# A nanobody interface on the ribonuclease P protein component

The surface covered by this nanobody runs from a strand and its adjoining loop to the face of a helix, and it mixes small and nonpolar residues with charged ones. It belongs to the ribonuclease P protein component of the Nitrospinae/Tectomicrobia group. All structures and binding effects described here are predicted by computation rather than measured in a laboratory.

Target sequence: MRIRRGAEFALVLRKGRKRGNPLFTLHILRTEGAAVRLGVIASRGAGGAVQRNRAKRLLREAFRRLRPGLPPGLDMVAVAKRPLAEAGLSDVEGALRDALDRSGR

Starting nanobody (VHH): EVQLVESGGGVVQPGRSLRLSCAASGFTFSVALLHWVRQAPGKGLEWIGNIFTPRVTNYNPSLKSLVTISRDDSTNTLYLQMNSLRAEDTAIYYCARADLDSDDYPIDYWGKGTLVTVSS

Modelled complex:
């Protein structure tokens, strides 16, 4: 489940709780309703086109693995950093779970 | 309570290799950002490098060819492998943990250090 509108991205980045690590920064906003959604931002700071595409794929797959265990009503944006494309999927999933745990949900 | 305990220091001849260990407890090791830092006699702190997952490492460029940082998540142990040791590598070696909840990820816990003496 993806966030696709720019205004939705902007809201999560502006109002969400922020939790970081060396692979990405996660912004987390509680919402009404049932949806649990992730938007991914991978700018040129996250690497070249191949690295950015891999970073997006890793975050989306890690999110897909975690989503069944998450409470409803979450909009999240992950902002990828350069080292992310070098990480393994299990490492990204662990880092994503840790960032969510530190956010209090 | 966070604990970081270095070991493996001692007197070693120039040209030899040495591996230092850092036993960690009191936090989730597998998602921690961990550093090695050293301090030679009469000098300031010198950053050696860090690790965040088994694959993501960064090194001080001046030391990059001489050191390797690794971790074993099953034993909660951080390692520093040092090769081709020279007298100028004599120092107290510290492991340290970064605070991921602060911007810039500043170090929030230091070990007590282990002394390495490289003696010709």
């Amino acid at each position: 489940m993806r966030i696709r509108r720019g205004a939705e991205f902007a809201l999560v980045l502006r109002k969400g709780r922020k939790r970081g690590n060396p692979l990405f920064t996660l912004h987390i906003l509680r919402t009404e309703g049932a949806a649990v959604r992730l938007g991914v931002i991978a700018s040129r700071g996250a690497g070249g086109a191949v690295q950015r595409n891999r970073a997006k794929r890793l975050l989306r797959e890690a999110f897909r693995r975690l989503r069944p265990g998450l409470p409803p009503g979450l909009d999240m944006v992950a902002v990828a950093k350069r080292p992310l494309a070098e990480a393994g999927l299990s490492d990204v999933e662990g880092a994503l779970r840790d960032a969510l745990d530190r956010s209090g949900r | 309570e966070v604990q970081l305990v270095e070991s493996g220091g001692g007197v070693v001849q120039p040209g030899r290799s040495l591996r230092l260990s850092c036993a960690a407890s009191g936090f989730t090791f597998s998602v921690a950002l961990l550093h090695w830092v050293r301090q030679a006699p009469g000098k300031g702190l010198e950053w050696i490098g860090n690790i965040f997952t088994p694959r993501v490492t960064n090194y001080n460029p001046s030391l990059k060819s001489l050191v390797t940082i690794s971790r074993d998540d099953s034993t909660n142990t951080l390692y520093l492998q040092m090769n081709s040791l020279r007298a100028e590598d004599t120092a107290i070696y510290y492991c340290a943990r970064a605070d991921l909840d602060s911007d810039d990820y500043p170090i929030d816990y230091w070990g007590k250090g282990t002394l390495v003496t490289v003696s010709s």

Numbering is sequential along each chain and follows no antibody scheme. Every swap is made in the binder, whose binding loops are CDR1, CDR2 and CDR3. Each variant is built on and compared with the current lead, initially the starting design.

## The binding loops around the target's strand

The first variant combines R55Y in CDR2 with L100V in CDR3 and ranks far lower than the start. Originally, binder R55 lies near the like-charged target R54, while L100 grazes target G20, N21, P22 and R102. Removing a possible repulsion seems attractive, but the variant cannot be placed reliably on the target, and the effects of its swaps cannot be separated.

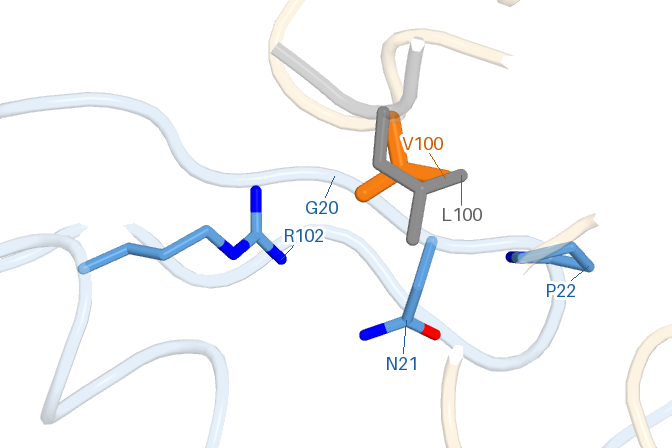
The L100V swap beside target G20, N21, P22 and R102, with the old side chain gray, the new one orange and target residues blue. In every panel, a dashed line is a polar contact in that particular model; the description keeps to bonds found in a majority of the models.

L33D in CDR1, together with P54G and R55K in CDR2, is predicted to be very harmful. In the current lead, L33 rests against target P22 and P54 brushes target D91; the variant has no dependable pose. Aspartate may be costly against a nonpolar proline ring, and glycine may loosen CDR2, while lysine retains the positive charge that sat near target R54.

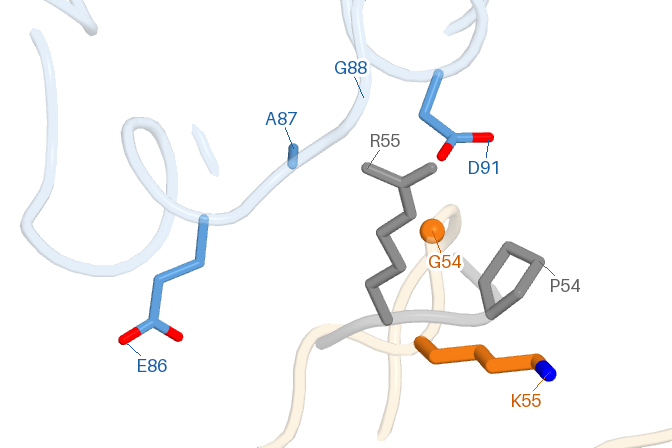
P54G and R55K, shown with target E86, A87, G88 and D91.

The single CDR2 swap F52V ranks far lower. Binder F52 lies against target N21, P22, L23 and A95, linking the strand and loop to the helix. With valine, no convincing complex emerges, probably because a short, branched side chain cannot span the surface that the aromatic ring covers.

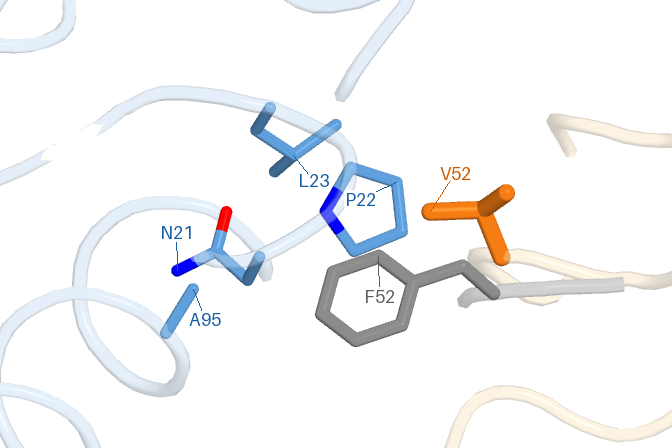
F52V laid onto the earlier design's pose, with target N21, P22, L23 and A95.

Pairing D103P with Y105G in CDR3 is predicted to be strongly harmful. Binder D103 has no lasting contact with the target, whereas Y105 lies over target G20 and N21 and forms hydrogen bonds to the N21 backbone and to K81. The variant's placement is uncertain. Losing the whole tyrosine side chain is a plausible cause, although this pair does not isolate it.

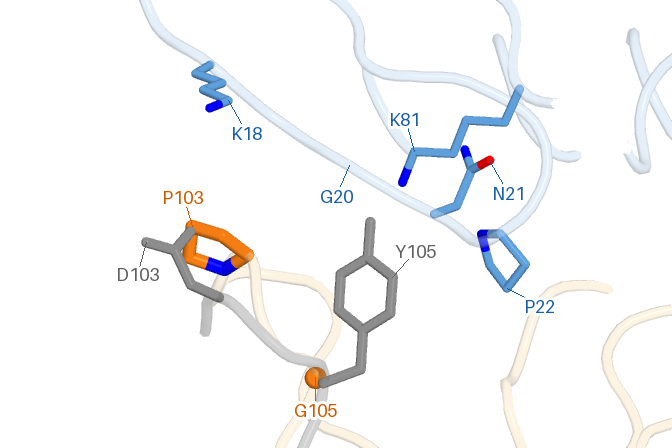
Y105G and D103P, shown with target K18, G20, N21, P22 and K81.

A variant carrying F52L, L100F and Y105F ranks far below the current lead. All three original residues meet the target around N21, and their replacements cannot be positioned with confidence. The swaps remove a ring at 52, add one at 100 and delete a hydroxyl at 105. All the new side chains are hydrophobic, which suggests that nonpolar character alone is not enough here.

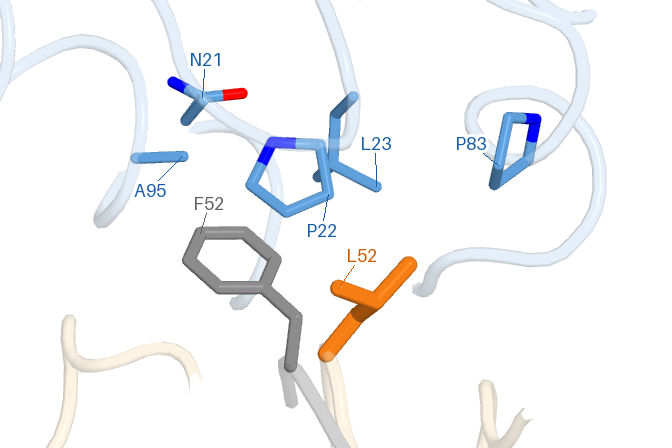
F52L superimposed on the earlier design's pose, with target N21, P22, L23, P83 and A95.

S102V with D103P, both in CDR3, is predicted to be helpful. Neither position engages the target consistently before or after, so contacts do not explain the gain. Valine and proline both restrict the backbone and may steady the loop. This variant becomes the current lead, and its tolerance of D103P points further toward Y105G as the source of the earlier loss.

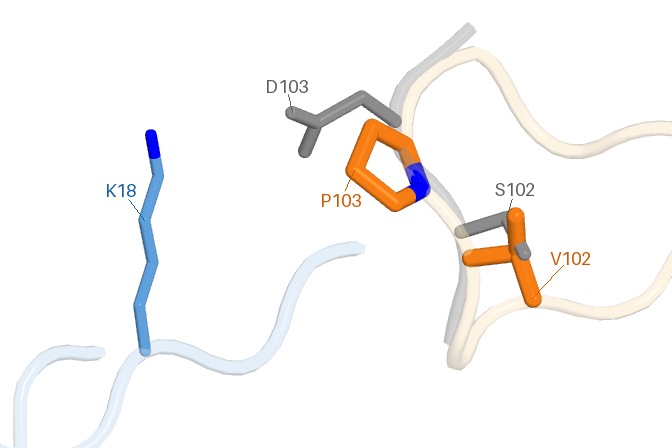
D103P and S102V, shown with target K18.

Repeated on the new lead, F52V again ranks far lower. The ring it removes still sits against target N21, P22, L23 and A95, and the valine variant again lacks a reliable binding mode. The altered CDR3 apparently cannot compensate for a smaller side chain at this CDR2 position.

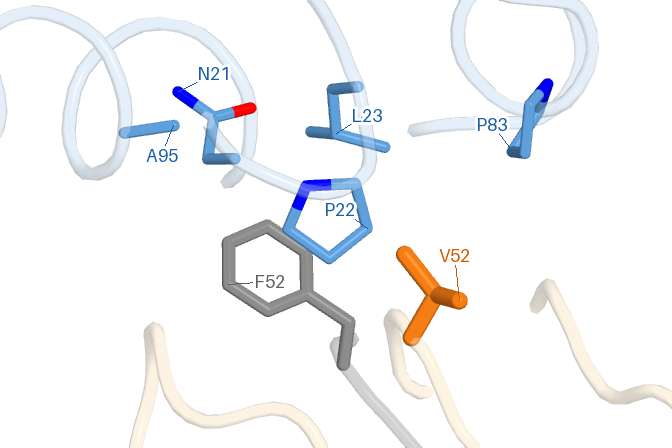
F52V among target N21, P22, L23, P83 and A95.

## CDR1 and CDR3 between strand and helix

Combining V31L in CDR1 with L100Y in CDR3 is predicted to do substantial harm. In the current lead, V31 fits against G94 and D98 of the target helix, and L100 now rests on target N21. Both replacements are larger, so crowding is a reasonable inference, but there is no trustworthy pose to show whether either one clashes.

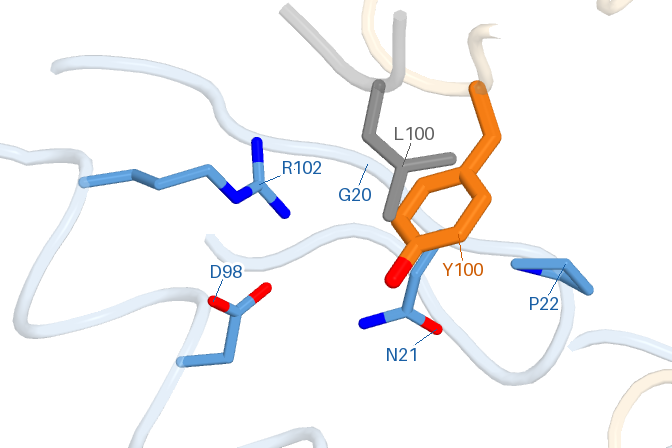
L100Y, shown with target G20, N21, P22, D98 and R102.

The triple swap L33F, D101Y and Y105S ranks much lower. It enlarges the residue facing target P22, removes the charge behind binder D101's salt bridge to target R102, and takes away the ring covering target G20 and N21. Any of these could matter, and the resulting complex is too uncertain for new contacts to be assigned.

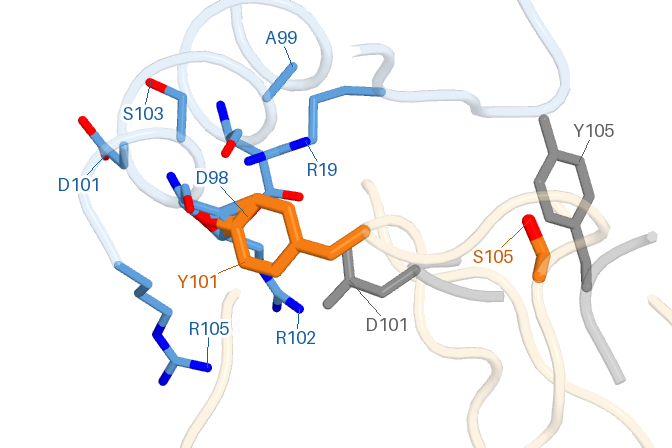
Binder swaps D101Y and Y105S, with target residues including R19, D98 and R102.

On its own, D101E ranks lower, though the drop is less severe. Glutamate keeps the salt bridge that aspartate makes with target R102, so the contacts leave the difference unexplained. Its extra methylene may add flexibility or impose a less comfortable geometry on the same charge pair. The current lead retains D101.

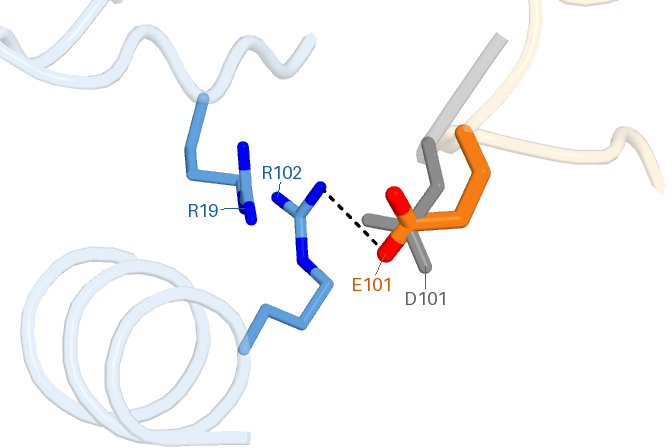
D101E beside target R19 and R102.

L100K is predicted to be highly harmful. Leucine offers a compact nonpolar surface to target N21, while the lysine variant has no well-defined position on the target. A positive charge may be difficult to accommodate here, both because it would have to shed water and because target R102 is nearby.

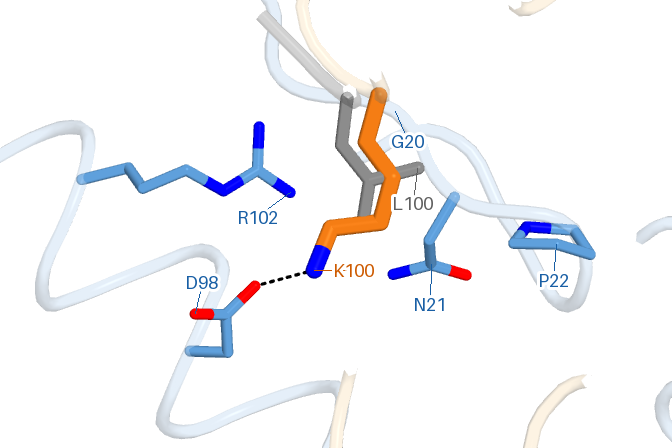
L100K among target G20, N21, P22, D98 and R102.

## CDR2 and the surface near target D91

With T57I in CDR2, the design ranks higher and becomes the current lead. Neither threonine nor isoleucine holds a persistent contact with the target, so the benefit appears to be indirect. Isoleucine preserves threonine's branching next to the backbone while replacing its hydroxyl with a nonpolar group, which might improve packing within the nanobody.

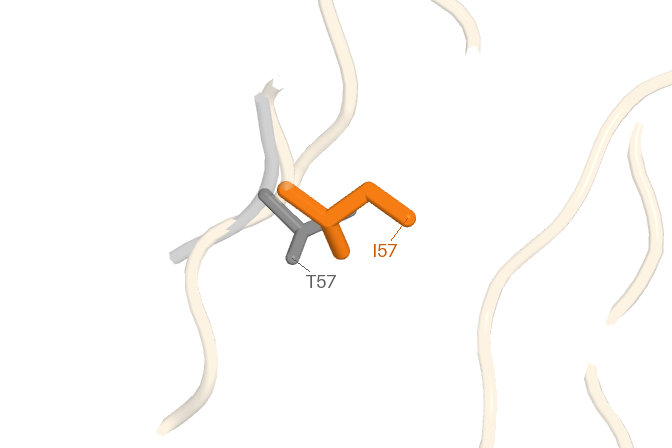
T57I, with no target residue near enough to be drawn.

The swap T53L, in the same loop, ranks far lower. Binder T53 sits against target D91; leucine keeps that contact and also reaches target L23, while binder R55 no longer lies close to target R54. These changes look favorable and do not account for the loss. One possibility is that a small polar residue suits the acidic D91 better than a bulky one does.

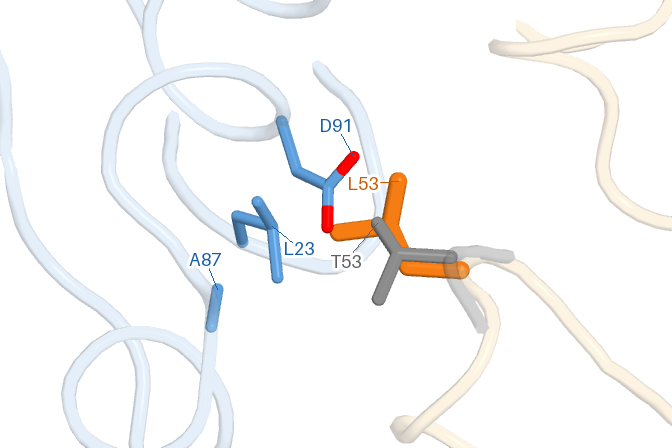
T53L beside target L23, A87 and D91.

Together, T53R and P54D are predicted to be very harmful. Both original residues lie by target D91, with P54 making only a glancing contact. Arginine could in principle pair with that aspartate, but no credible pose supports such a bridge. Excess bulk at 53 would agree with the T53L result, although the new acid at 54 could also repel D91 or relax the loop.

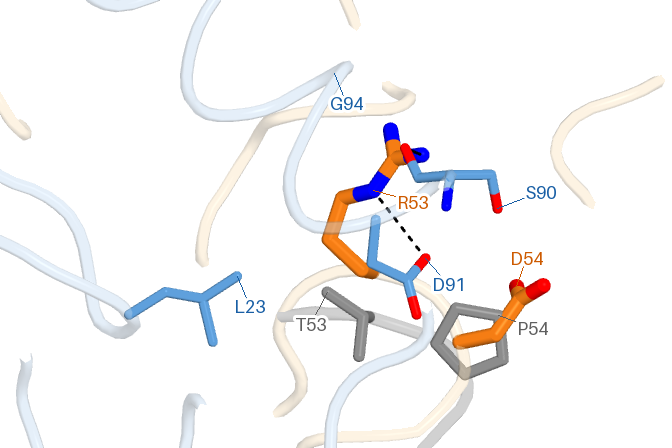
T53R and P54D, shown with target L23, S90, D91 and G94.

F52V accompanied by V56M ranks far beneath the current lead. Binder V56 normally nestles against target P83 and A87, near the patch covered by F52. The variant's docking is unresolved, and the longer methionine evidently fails to make up for the missing ring. Because F52V is already so damaging alone, little can be concluded about V56M itself.

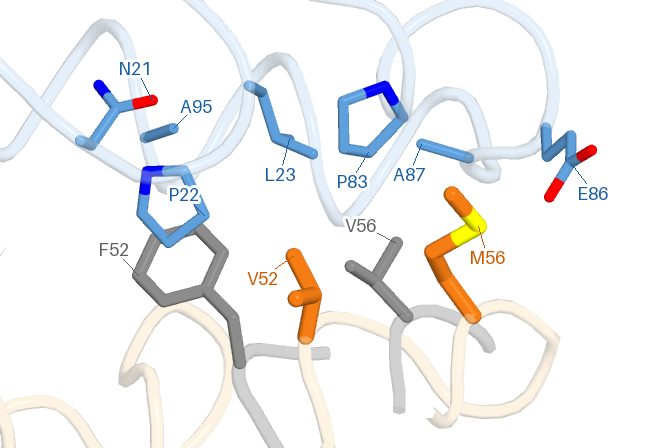
F52V and V56M, with target residues including P22, L23, P83, A87 and A95.

## The contacts at target G20 and N21

N58E in CDR2, joined by D104N and Y105F in CDR3, is predicted to be helpful, and all three pass into the current lead. Positions 58 and 104 form no stable contact with the target in either design. F105 covers target G20, N21 and P22, as Y105 does by this stage, but gives up the hydrogen bonds to the N21 backbone and K81. Those bonds therefore seem dispensable in this setting. The gain could come from the less polar ring, the relocated negative charge or both.

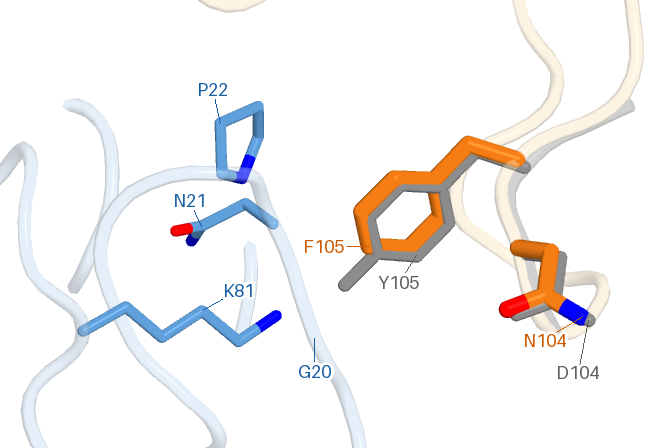
Y105F and D104N, shown with target G20, N21, P22 and K81.

The CDR3 swap L100Q ranks much lower and is not kept. Where leucine presses against target N21, glutamine only skims target G20, N21, D98 and R102. Its polar amide probably substitutes poorly for leucine's branched hydrocarbon. A preference for leucine's shape and nonpolar character would also fit L100K and the combined variants containing valine, phenylalanine or tyrosine here.

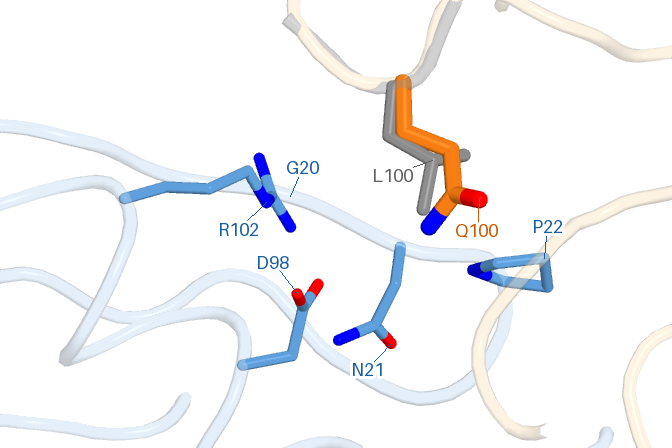
L100Q among target G20, N21, P22, D98 and R102.

## The interface as a whole

The best design carries T57I, N58E, S102V, D103P, D104N and Y105F. It ranks far higher than the start, and its interface is predicted with confidence.

Final sequence: EVQLVESGGGVVQPGRSLRLSCAASGFTFSVALLHWVRQAPGKGLEWIGNIFTPRVIEYNPSLKSLVTISRDDSTNTLYLQMNSLRAEDTAIYYCARADLDVPNFPIDYWGKGTLVTVSS

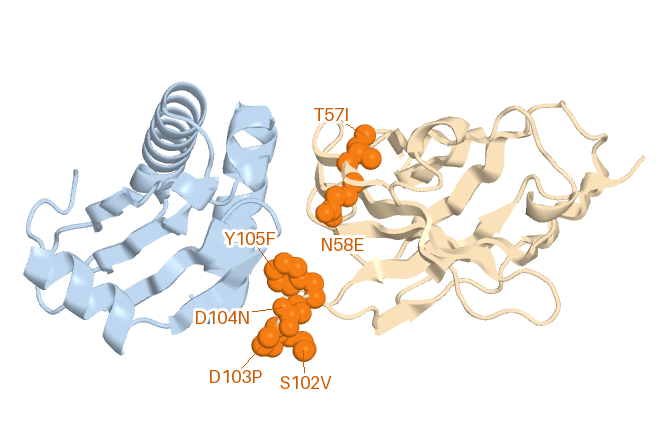
The whole final complex, with the target pale blue, the binder pale orange and side chains that differ from the start as orange spheres.

The predictions favor a binder that covers the target from G20 to L23 with closely fitted nonpolar side chains. The clearest cases are phenylalanine at binder position 52, which also reaches target A95, and leucine at 100, against target N21. An aromatic ring at 105 appears useful, with no requirement for its hydroxyl. Along the target helix, the favored binder residues are a small threonine at 53, beside D91, and aspartate rather than glutamate at 101, paired with R102.

Binder V31 against target G94 and D98, L33 against P22, and V56 against L23, P83 and A87 complete the nonpolar contacts, although none is varied alone. Binder R55 remains near target R54, so that pairing of like charges is at least tolerated.

The changes to avoid, on these predictions, are shrinking position 52, enlarging 53, placing a polar or charged side chain at 100 and probably removing the ring at 105. The higher-ranking designs preserve the existing packing and differ mostly at positions without steady target contact, namely 57, 58 and 102 to 104.